# Mutating a nanobody against ADP-ribose pyrophosphatase

Target, ADP-ribose pyrophosphatase from Alphaproteobacteria: MGPAVSGSFADSYLGKLRAVIGSRPVLMPGARVIVEDSAGRILLIRRGDMKLWGWPAGSGEIGQSIEDTARQELLEEAGLTAHRLVPVGFSSHPVDDRILYPNGDVLHAFAMIFHCTEWAGEPQADGHESLDVRWFAQDALPEDRTLAVSRTLGALQRYKATGGAFQLI

Starting nanobody, numbered sequentially along the chain: QLQLVESGGGLVQPGGSLRLSCEASGFTISDYENYWYRQAPGKQRELVAFINVYGNTKYADSVKGRFTISRDNAKNTVYLQMNSLRPEDTAIYYCVTGRPRGFYFNEYWGKGTPVTVSS

Every structure and outcome here is a computed prediction, and none is a measurement.

## 1. Glu107 to Gln

Binder Glu107, in CDR3, makes a backbone-to-backbone hydrogen bond with target Asp49. What happens when Gln removes its charge?

The modelled interface is essentially unchanged, so the starting design remains the reference, the best so far. Gln keeps the backbone bond, which suggests that the charge matters little here.

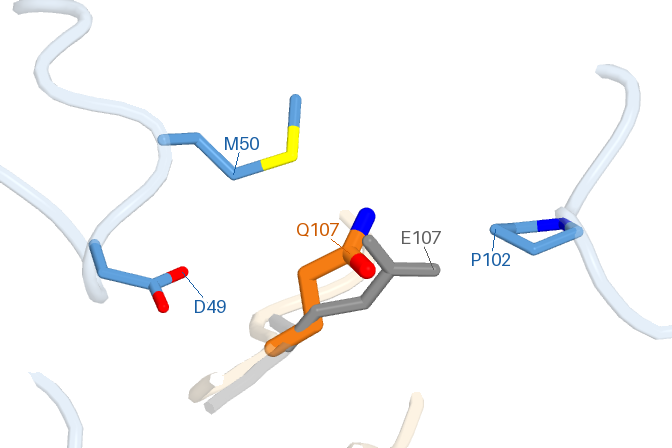
Glu107 to Gln near target Asp49, with the old side chain gray, the new one orange and target residues blue. Throughout, dashed lines are the polar contacts of just the one model drawn; the text follows the consensus of the predictions, so the two can differ.

## 2. Phe105 to Ile

In CDR3, binder Phe105 rests against target Tyr101 and Pro102. How does Ile, also hydrophobic, compare?

The modelled interface deteriorates, and Phe stays. The candidate has no reliable placement on the target; perhaps a shorter, branched side chain cannot cover the target's rings as a flat aromatic one does.

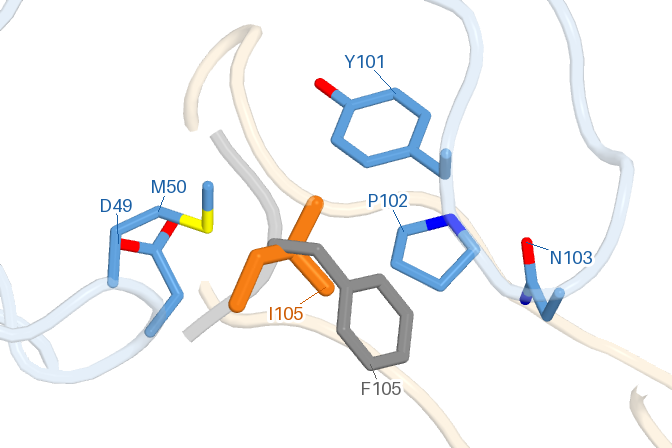
Phe105 to Ile beside target Tyr101 and Pro102.

## 3. Asp31 to Ser, Tyr32 to Arg, Tyr54 to Val, Asn106 to Gln

In the binder's CDR1, Asp31 touches target Gly7 and Ser8, and Tyr32 hydrogen-bonds to target Glu129. CDR2's Tyr54 lies on target Ala10, Gly15, Arg18 and Ala19, while CDR3's Asn106 meets target Arg47 and the Glu129 backbone. What comes of replacing all four?

Together the mutations make the modelled interface deteriorate, and none is kept. The pose is too uncertain to show new contacts, and no single mutation can be blamed.

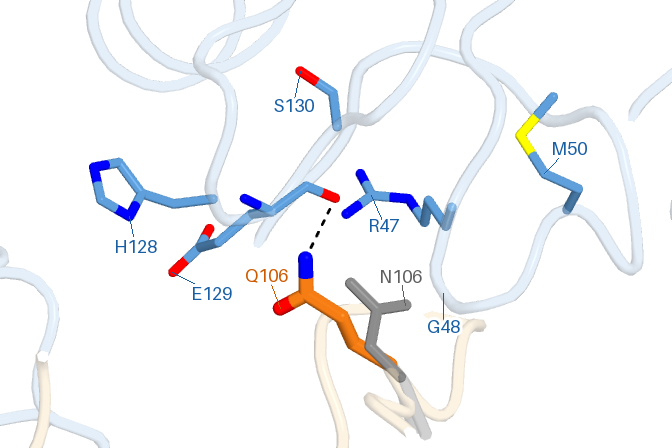
Asn106 to Gln near target Arg47, His128 and Glu129.

## 4. Phe105 to Glu

What if binder Phe105 gives up its place against target Tyr101 and Pro102 to an acid?

This candidate is set aside because the modelled interface deteriorates. It yields no trustworthy pose, but since both greasy Ile and charged Glu fall short, the aromatic ring itself probably matters.

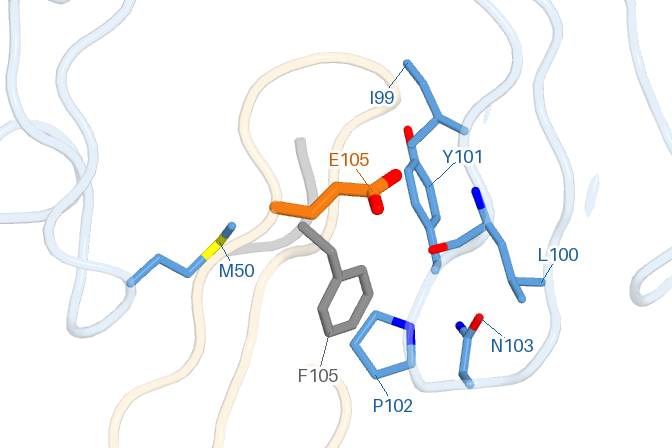
Phe105 to Glu, laid onto the reference pose, near target Tyr101 and Pro102.

## 5. Gly26 to Tyr, Glu33 to Asp, Tyr54 to Arg, Phe103 to Ile

In CDR1, binder Gly26 grazes target His128, and Glu33 hydrogen-bonds to target Asn103. Binder Tyr54 covers the helical patch around target Gly15, and CDR3's Phe103 nestles among target Gly30, Gly58, Ser59, Ile99, Leu107, Ala109 and Ala111. How does this combination fare?

The modelled interface deteriorates, leaving the reference in place. No dependable pose emerges. Losing the enclosed Phe103 ring is one plausible cause, though the mutations cannot be separated.

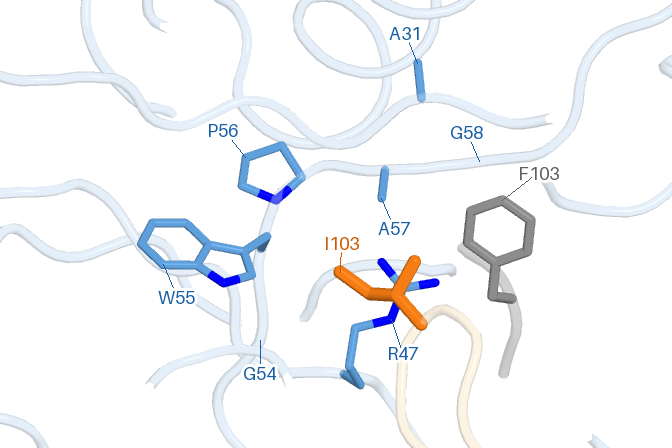
Phe103 to Ile near target Arg47, Trp55 and Gly58.

## 6. Asn56 to Arg, Arg101 to Lys

Binder Asn56, in CDR2, has no consistent target contact. CDR3's Arg101 touches target Arg47 and forms salt bridges with target Glu73, Glu76, Glu77 and Glu129. What follows from adding one positive charge and reshaping another?

The modelled interface improves, and this candidate becomes the reference. Lys101 bridges to target Glu73 and Glu76 and lies against Glu129, while Arg56 only brushes target Arg18 and Gly22. A compact amine may suit the acidic cluster, but either mutation could be responsible.

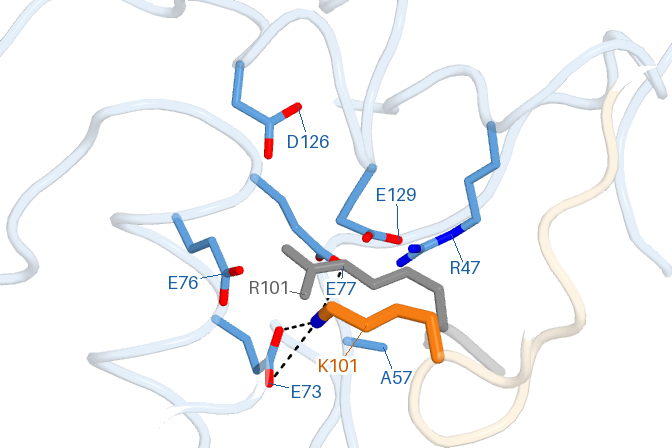
Arg101 to Lys among target Glu73, Glu76, Glu77 and Glu129.

## 7. Asp31 to Met, Gly102 to His

Binder Asp31 touches target Ser8, and the backbone of Gly102, in CDR3, hydrogen-bonds to target Tyr101. What do larger residues do here?

They make the modelled interface deteriorate sharply and are dropped. The binder cannot be placed with confidence. CDR3 may need glycine's small size or flexibility, although Met31 could also contribute.

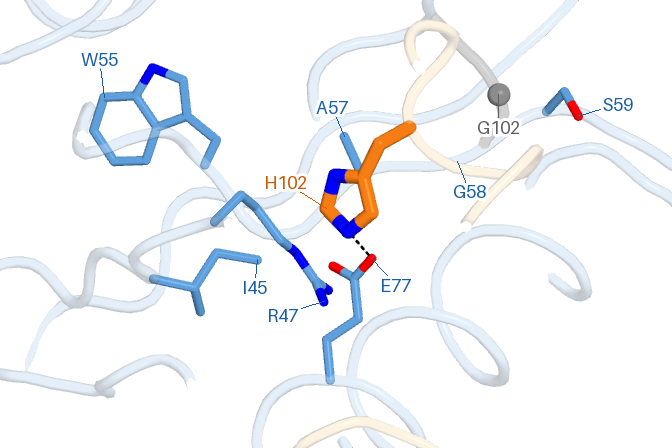
Gly102 to His near target Arg47, Ala57 and Glu77.

## 8. Val53 to Thr, Tyr54 to Gly, Lys101 to Arg, Glu107 to Phe

In CDR2, binder Val53 touches target Phe9 and Ala10, beside Tyr54 on the helical patch. Binder Lys101 pairs with target Glu73 and Glu76, and Glu107 with the backbone of target Asp49. Where do these mutations lead?

The modelled interface deteriorates badly, so the reference stands. With no credible pose, the cause stays open; Gly54 would at least remove the ring that covers the helical patch.

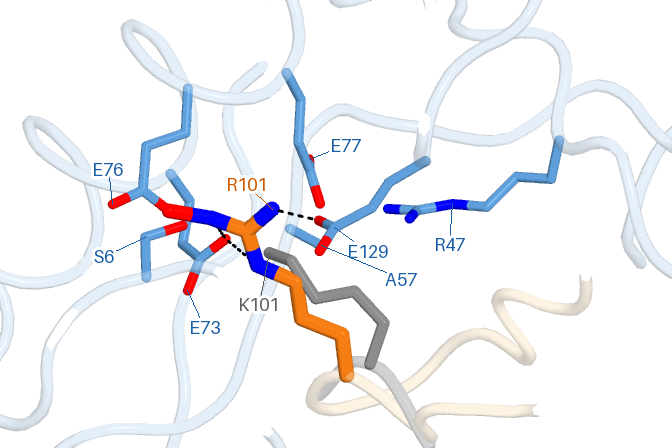
Lys101 to Arg near target Glu73, Glu76 and Glu129.

## 9. Asp31 to Gln, Pro100 to Met, Tyr104 to Leu, Tyr108 to Asn

Binder Asp31 contacts target Ser8. In CDR3, Pro100 sits against target Phe9 and Tyr101, Tyr104 against target Arg47, and Tyr108 against target Gly48 and the His128 backbone. What is the joint effect of changing them?

A large deterioration of the modelled interface rules this candidate out. Its pose is unresolved. Removing a rigid proline and two rings may unsettle CDR3, but no mutation is tested alone.

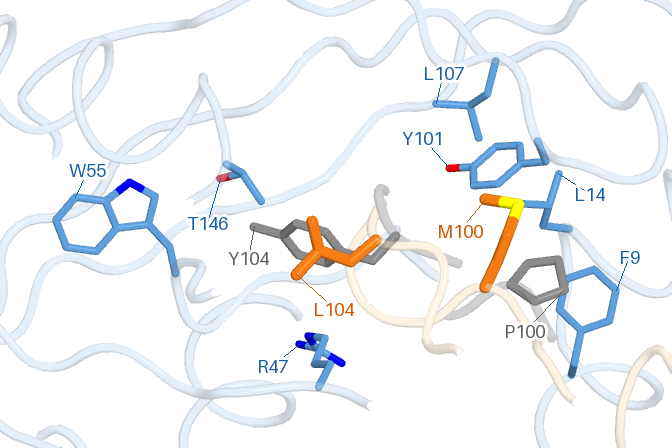
Tyr104 to Leu and Pro100 to Met near target Phe9, Arg47 and Tyr101.

## 10. Glu33 to Gln

Binder Glu33 touches and hydrogen-bonds to target Asn103, close to the like charge of target Asp105. How does a neutral amide fare?

The modelled interface deteriorates steeply, and Glu is retained. Relieving repulsion would be expected to help, so the old contacts do not explain this, and there is no reliable new pose to inspect.

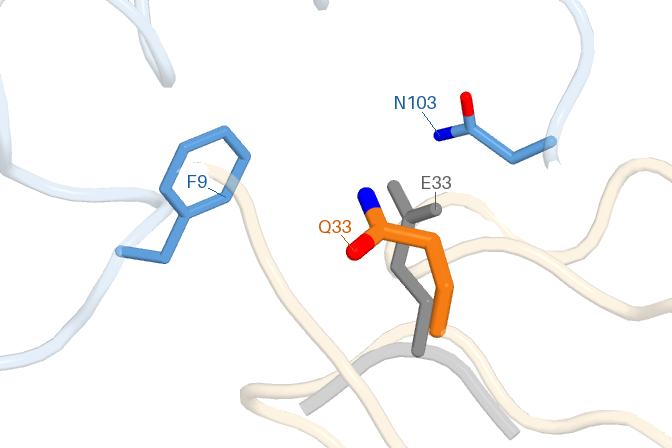
Glu33 to Gln near target Phe9 and Asn103.

## 11. Tyr54 to Phe, Tyr104 to His, Asn106 to Leu, Glu107 to His

On the helical patch, binder Tyr54 hydrogen-bonds to the backbone of target Gly15. Binder Tyr104 leans on target Arg47, Asn106 hydrogen-bonds to target Glu129, and Glu107 to the backbone of target Asp49. What results from changing all four?

With this set the modelled interface improves, giving a new reference. Phe54 keeps the packing without the hydrogen bond. His104 touches target Arg47 and Glu129 and hydrogen-bonds to Glu77, Leu106 rests on target Glu129, and His107 skims target Asp49. Binder Lys101 also trades its salt bridge with target Glu73 for one with Glu129. The bond to Glu77 may help, but the gain belongs to the group.

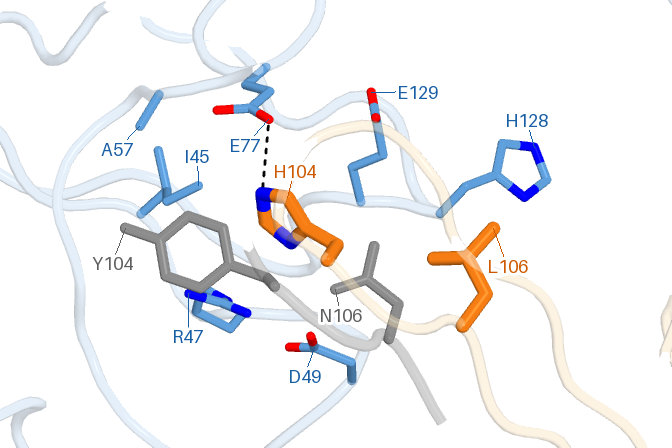
Tyr104 to His and Asn106 to Leu near target Arg47, Glu77 and Glu129.

## 12. Asn52 to Thr

Binder Asn52, in CDR2, makes no lasting contact with the target. What does Thr change?

The modelled interface improves, and Thr52 joins the reference. It has no steady contact either, though binder His104 now packs against target Glu77. The contacts offer no direct explanation; an effect on loop shape is possible.

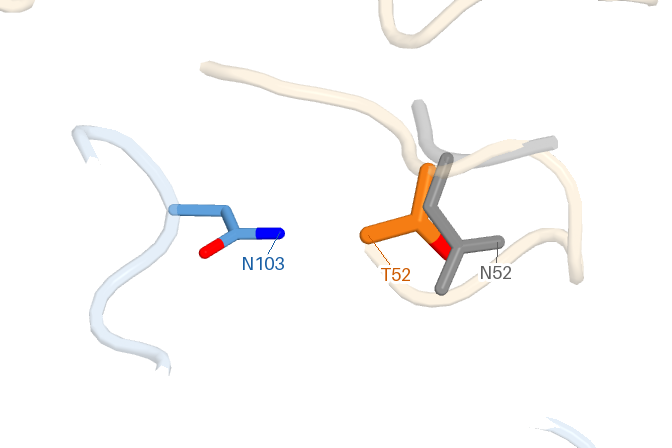
Asn52 to Thr, shown with target Asn103.

## 13. Glu33 to Asp

Binder Glu33 still touches and hydrogen-bonds to target Asn103. What happens when the acid is shortened?

Asp33 is carried forward, as the modelled interface improves. It keeps the hydrogen bond but not the packing, and binder His104 loses its packing on target Glu77. Given the earlier result with Gln, this position seems to prefer a carboxylate, perhaps best held on a short, less flexible side chain.

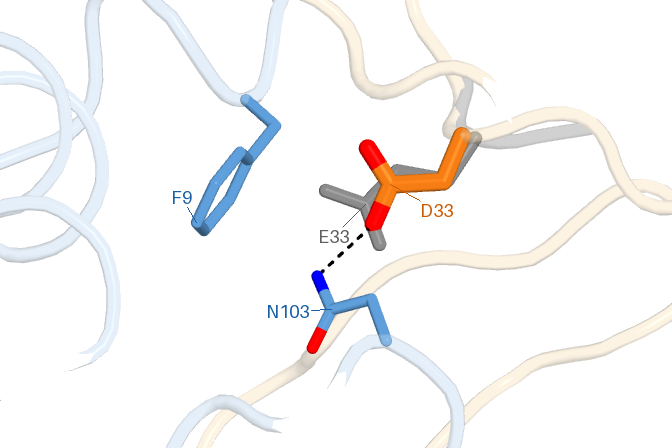
Glu33 to Asp near target Phe9 and Asn103.

## 14. Arg99 to Val

In CDR3, binder Arg99 lies against target Phe9 and hydrogen-bonds to the backbone of target Gly7. How does a small hydrophobic residue compare?

The modelled interface holds about level, and the reference keeps Arg. Val99 still meets target Phe9, as binder Val53 now does, so nonpolar contact may offset the lost bond.

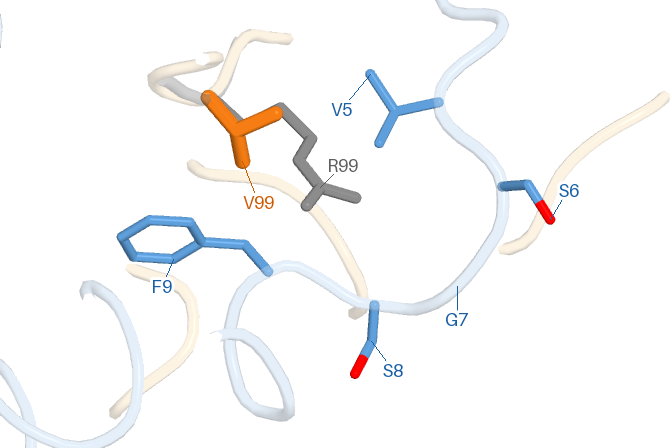
Arg99 to Val near target Gly7 and Phe9.

## 15. His107 to Tyr

In the current reference, binder His107 touches target Asp49 and hydrogen-bonds to its backbone. What does a larger ring do?

The modelled interface deteriorates markedly, so His stays. Tyr107 leaves target Asp49 for Pro102, while binder His104 loses its packing on target Glu129 and gains a bond to Arg47. The bulkier ring appears to disturb how CDR3 is seated.

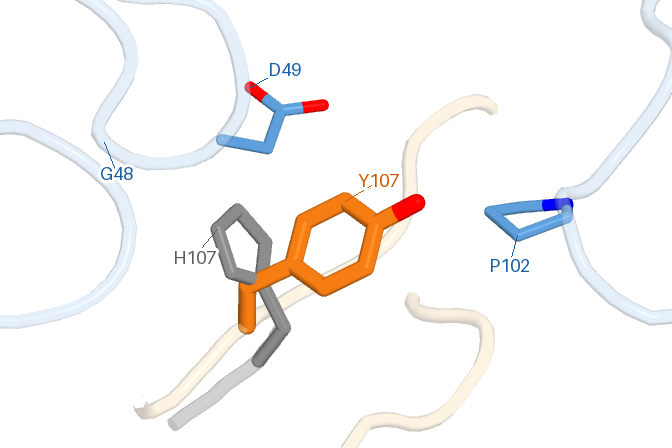
His107 to Tyr near target Gly48, Asp49 and Pro102.

## 16. Gly102 to Pro, His107 to Phe

Binder Gly102 lightly contacts target Ser59, Tyr101 and Leu107, and binder His107 engages target Asp49. What is the effect of making both more hydrophobic?

Neither mutation is kept, for the modelled interface deteriorates severely. Pro102 presses on target Leu14, Met28, Ser59 and Leu107, while Phe107 bonds through its backbone to target Asp49 and touches target Pro102. However, the pose shifts, and binder Phe103 loses target Met28 and Ile99. Added bulk at either position may displace the loop.

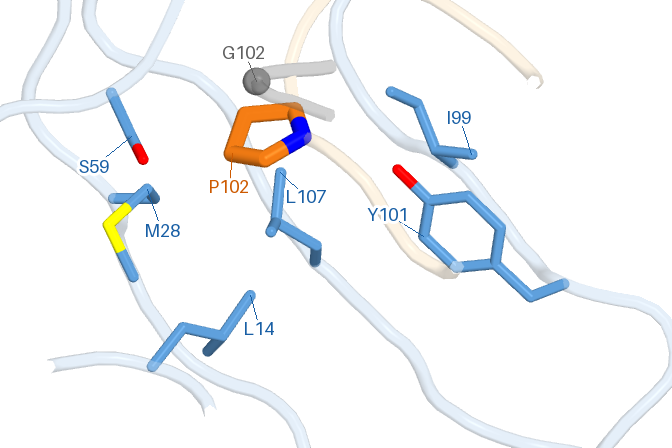
Gly102 to Pro, with the old binder laid onto the new pose, near target Leu14, Met28, Ser59 and Leu107.

## 17. His104 to Ser, Leu106 to Asn

Binder His104 contacts target Arg47 and hydrogen-bonds to Glu77 and the Glu129 backbone. Binder Leu106 lies on target Val5, His128 and Glu129. How do small polar residues fare?

Here the modelled interface deteriorates, and the reference is unchanged. Ser104 hardly reaches target Arg47 and Tyr101, and Asn106 keeps only target Glu129, bonding to its backbone. Lost contacts at either position could account for the decline.

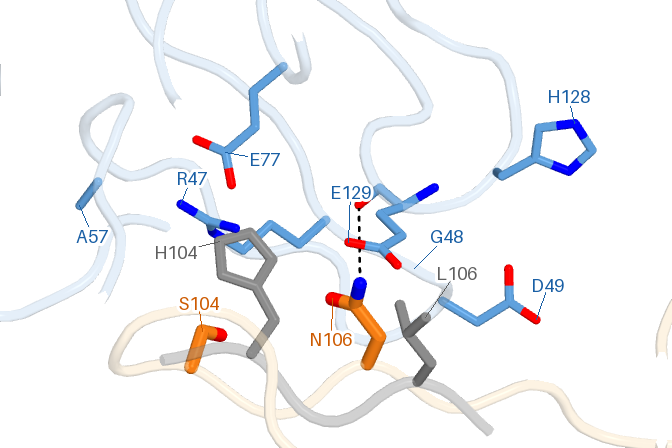
His104 to Ser and Leu106 to Asn near target Arg47, Glu77, His128 and Glu129.

## 18. His104 to Tyr

What if binder His104, which engages target Arg47, Glu77 and Glu129, alone returns to Tyr?

The modelled interface deteriorates, and His is retained. Tyr104 still touches target Arg47 and bonds to the backbone of target Trp55, but gives up Glu77 and Glu129. This isolated mutation suggests that the smaller imidazole is better placed to hydrogen-bond with those residues.

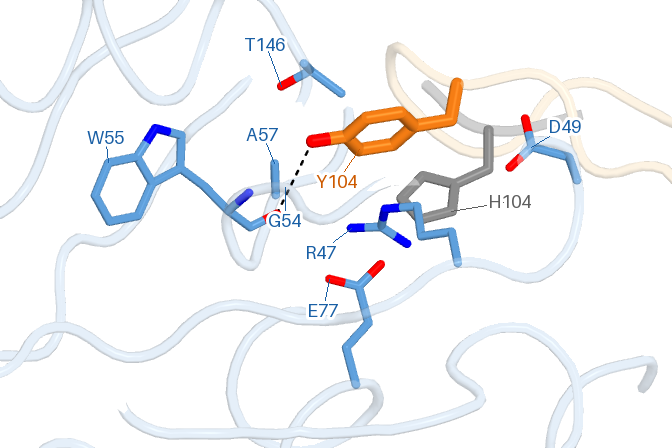
His104 to Tyr near target Arg47, Trp55 and Glu77.

## What the predictions favor

The best design is candidate 13, whose modelled interface is confidently predicted and far better than the starting one. It carries Glu33 to Asp, Asn52 to Thr, Tyr54 to Phe, Asn56 to Arg, Arg101 to Lys, Tyr104 to His, Asn106 to Leu and Glu107 to His.

Final nanobody: QLQLVESGGGLVQPGGSLRLSCEASGFTISDYDNYWYRQAPGKQRELVAFITVFGRTKYADSVKGRFTISRDNAKNTVYLQMNSLRPEDTAIYYCVTGRPKGFHFLHYWGKGTPVTVSS

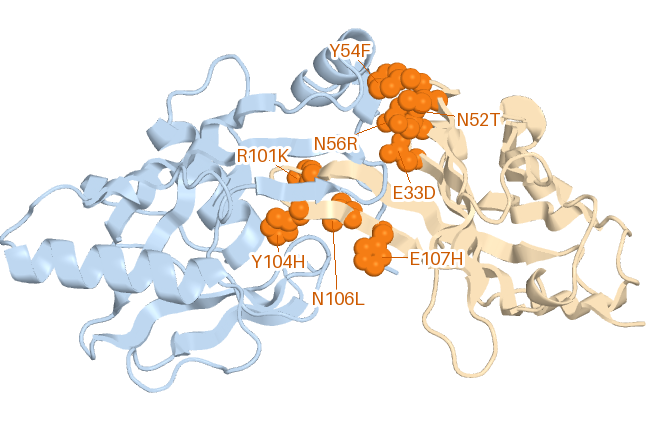
The final complex, with the target pale blue, the binder pale orange and side chains that differ from the start as orange spheres.

CDR3 carries most of the predicted interface. Single mutations favor binder His104 for hydrogen bonds to target Glu77 and Glu129, aromatic Phe105 against target Tyr101 and Pro102, and His107 over Tyr beside target Asp49. Contacts and grouped mutations give softer support to the binder's positive Lys101 in the acidic cluster, Pro100 and Gly102 for loop shape, and hydrophobic Phe103 and Leu106 for packing. Position 99 accepts Arg or Val against target Phe9.

Elsewhere on the binder, the predictions favor a short acid at 33 facing target Asn103, and Thr at 52 despite its lack of contact. Less certainly, they favor a ring at 54 on the helical patch and Arg56, which in the final model reaches target Ser23 and Asp105. They argue against neutralizing position 33, removing the ring at 105, placing Tyr at 104 or 107 and, more tentatively, enlarging Gly102.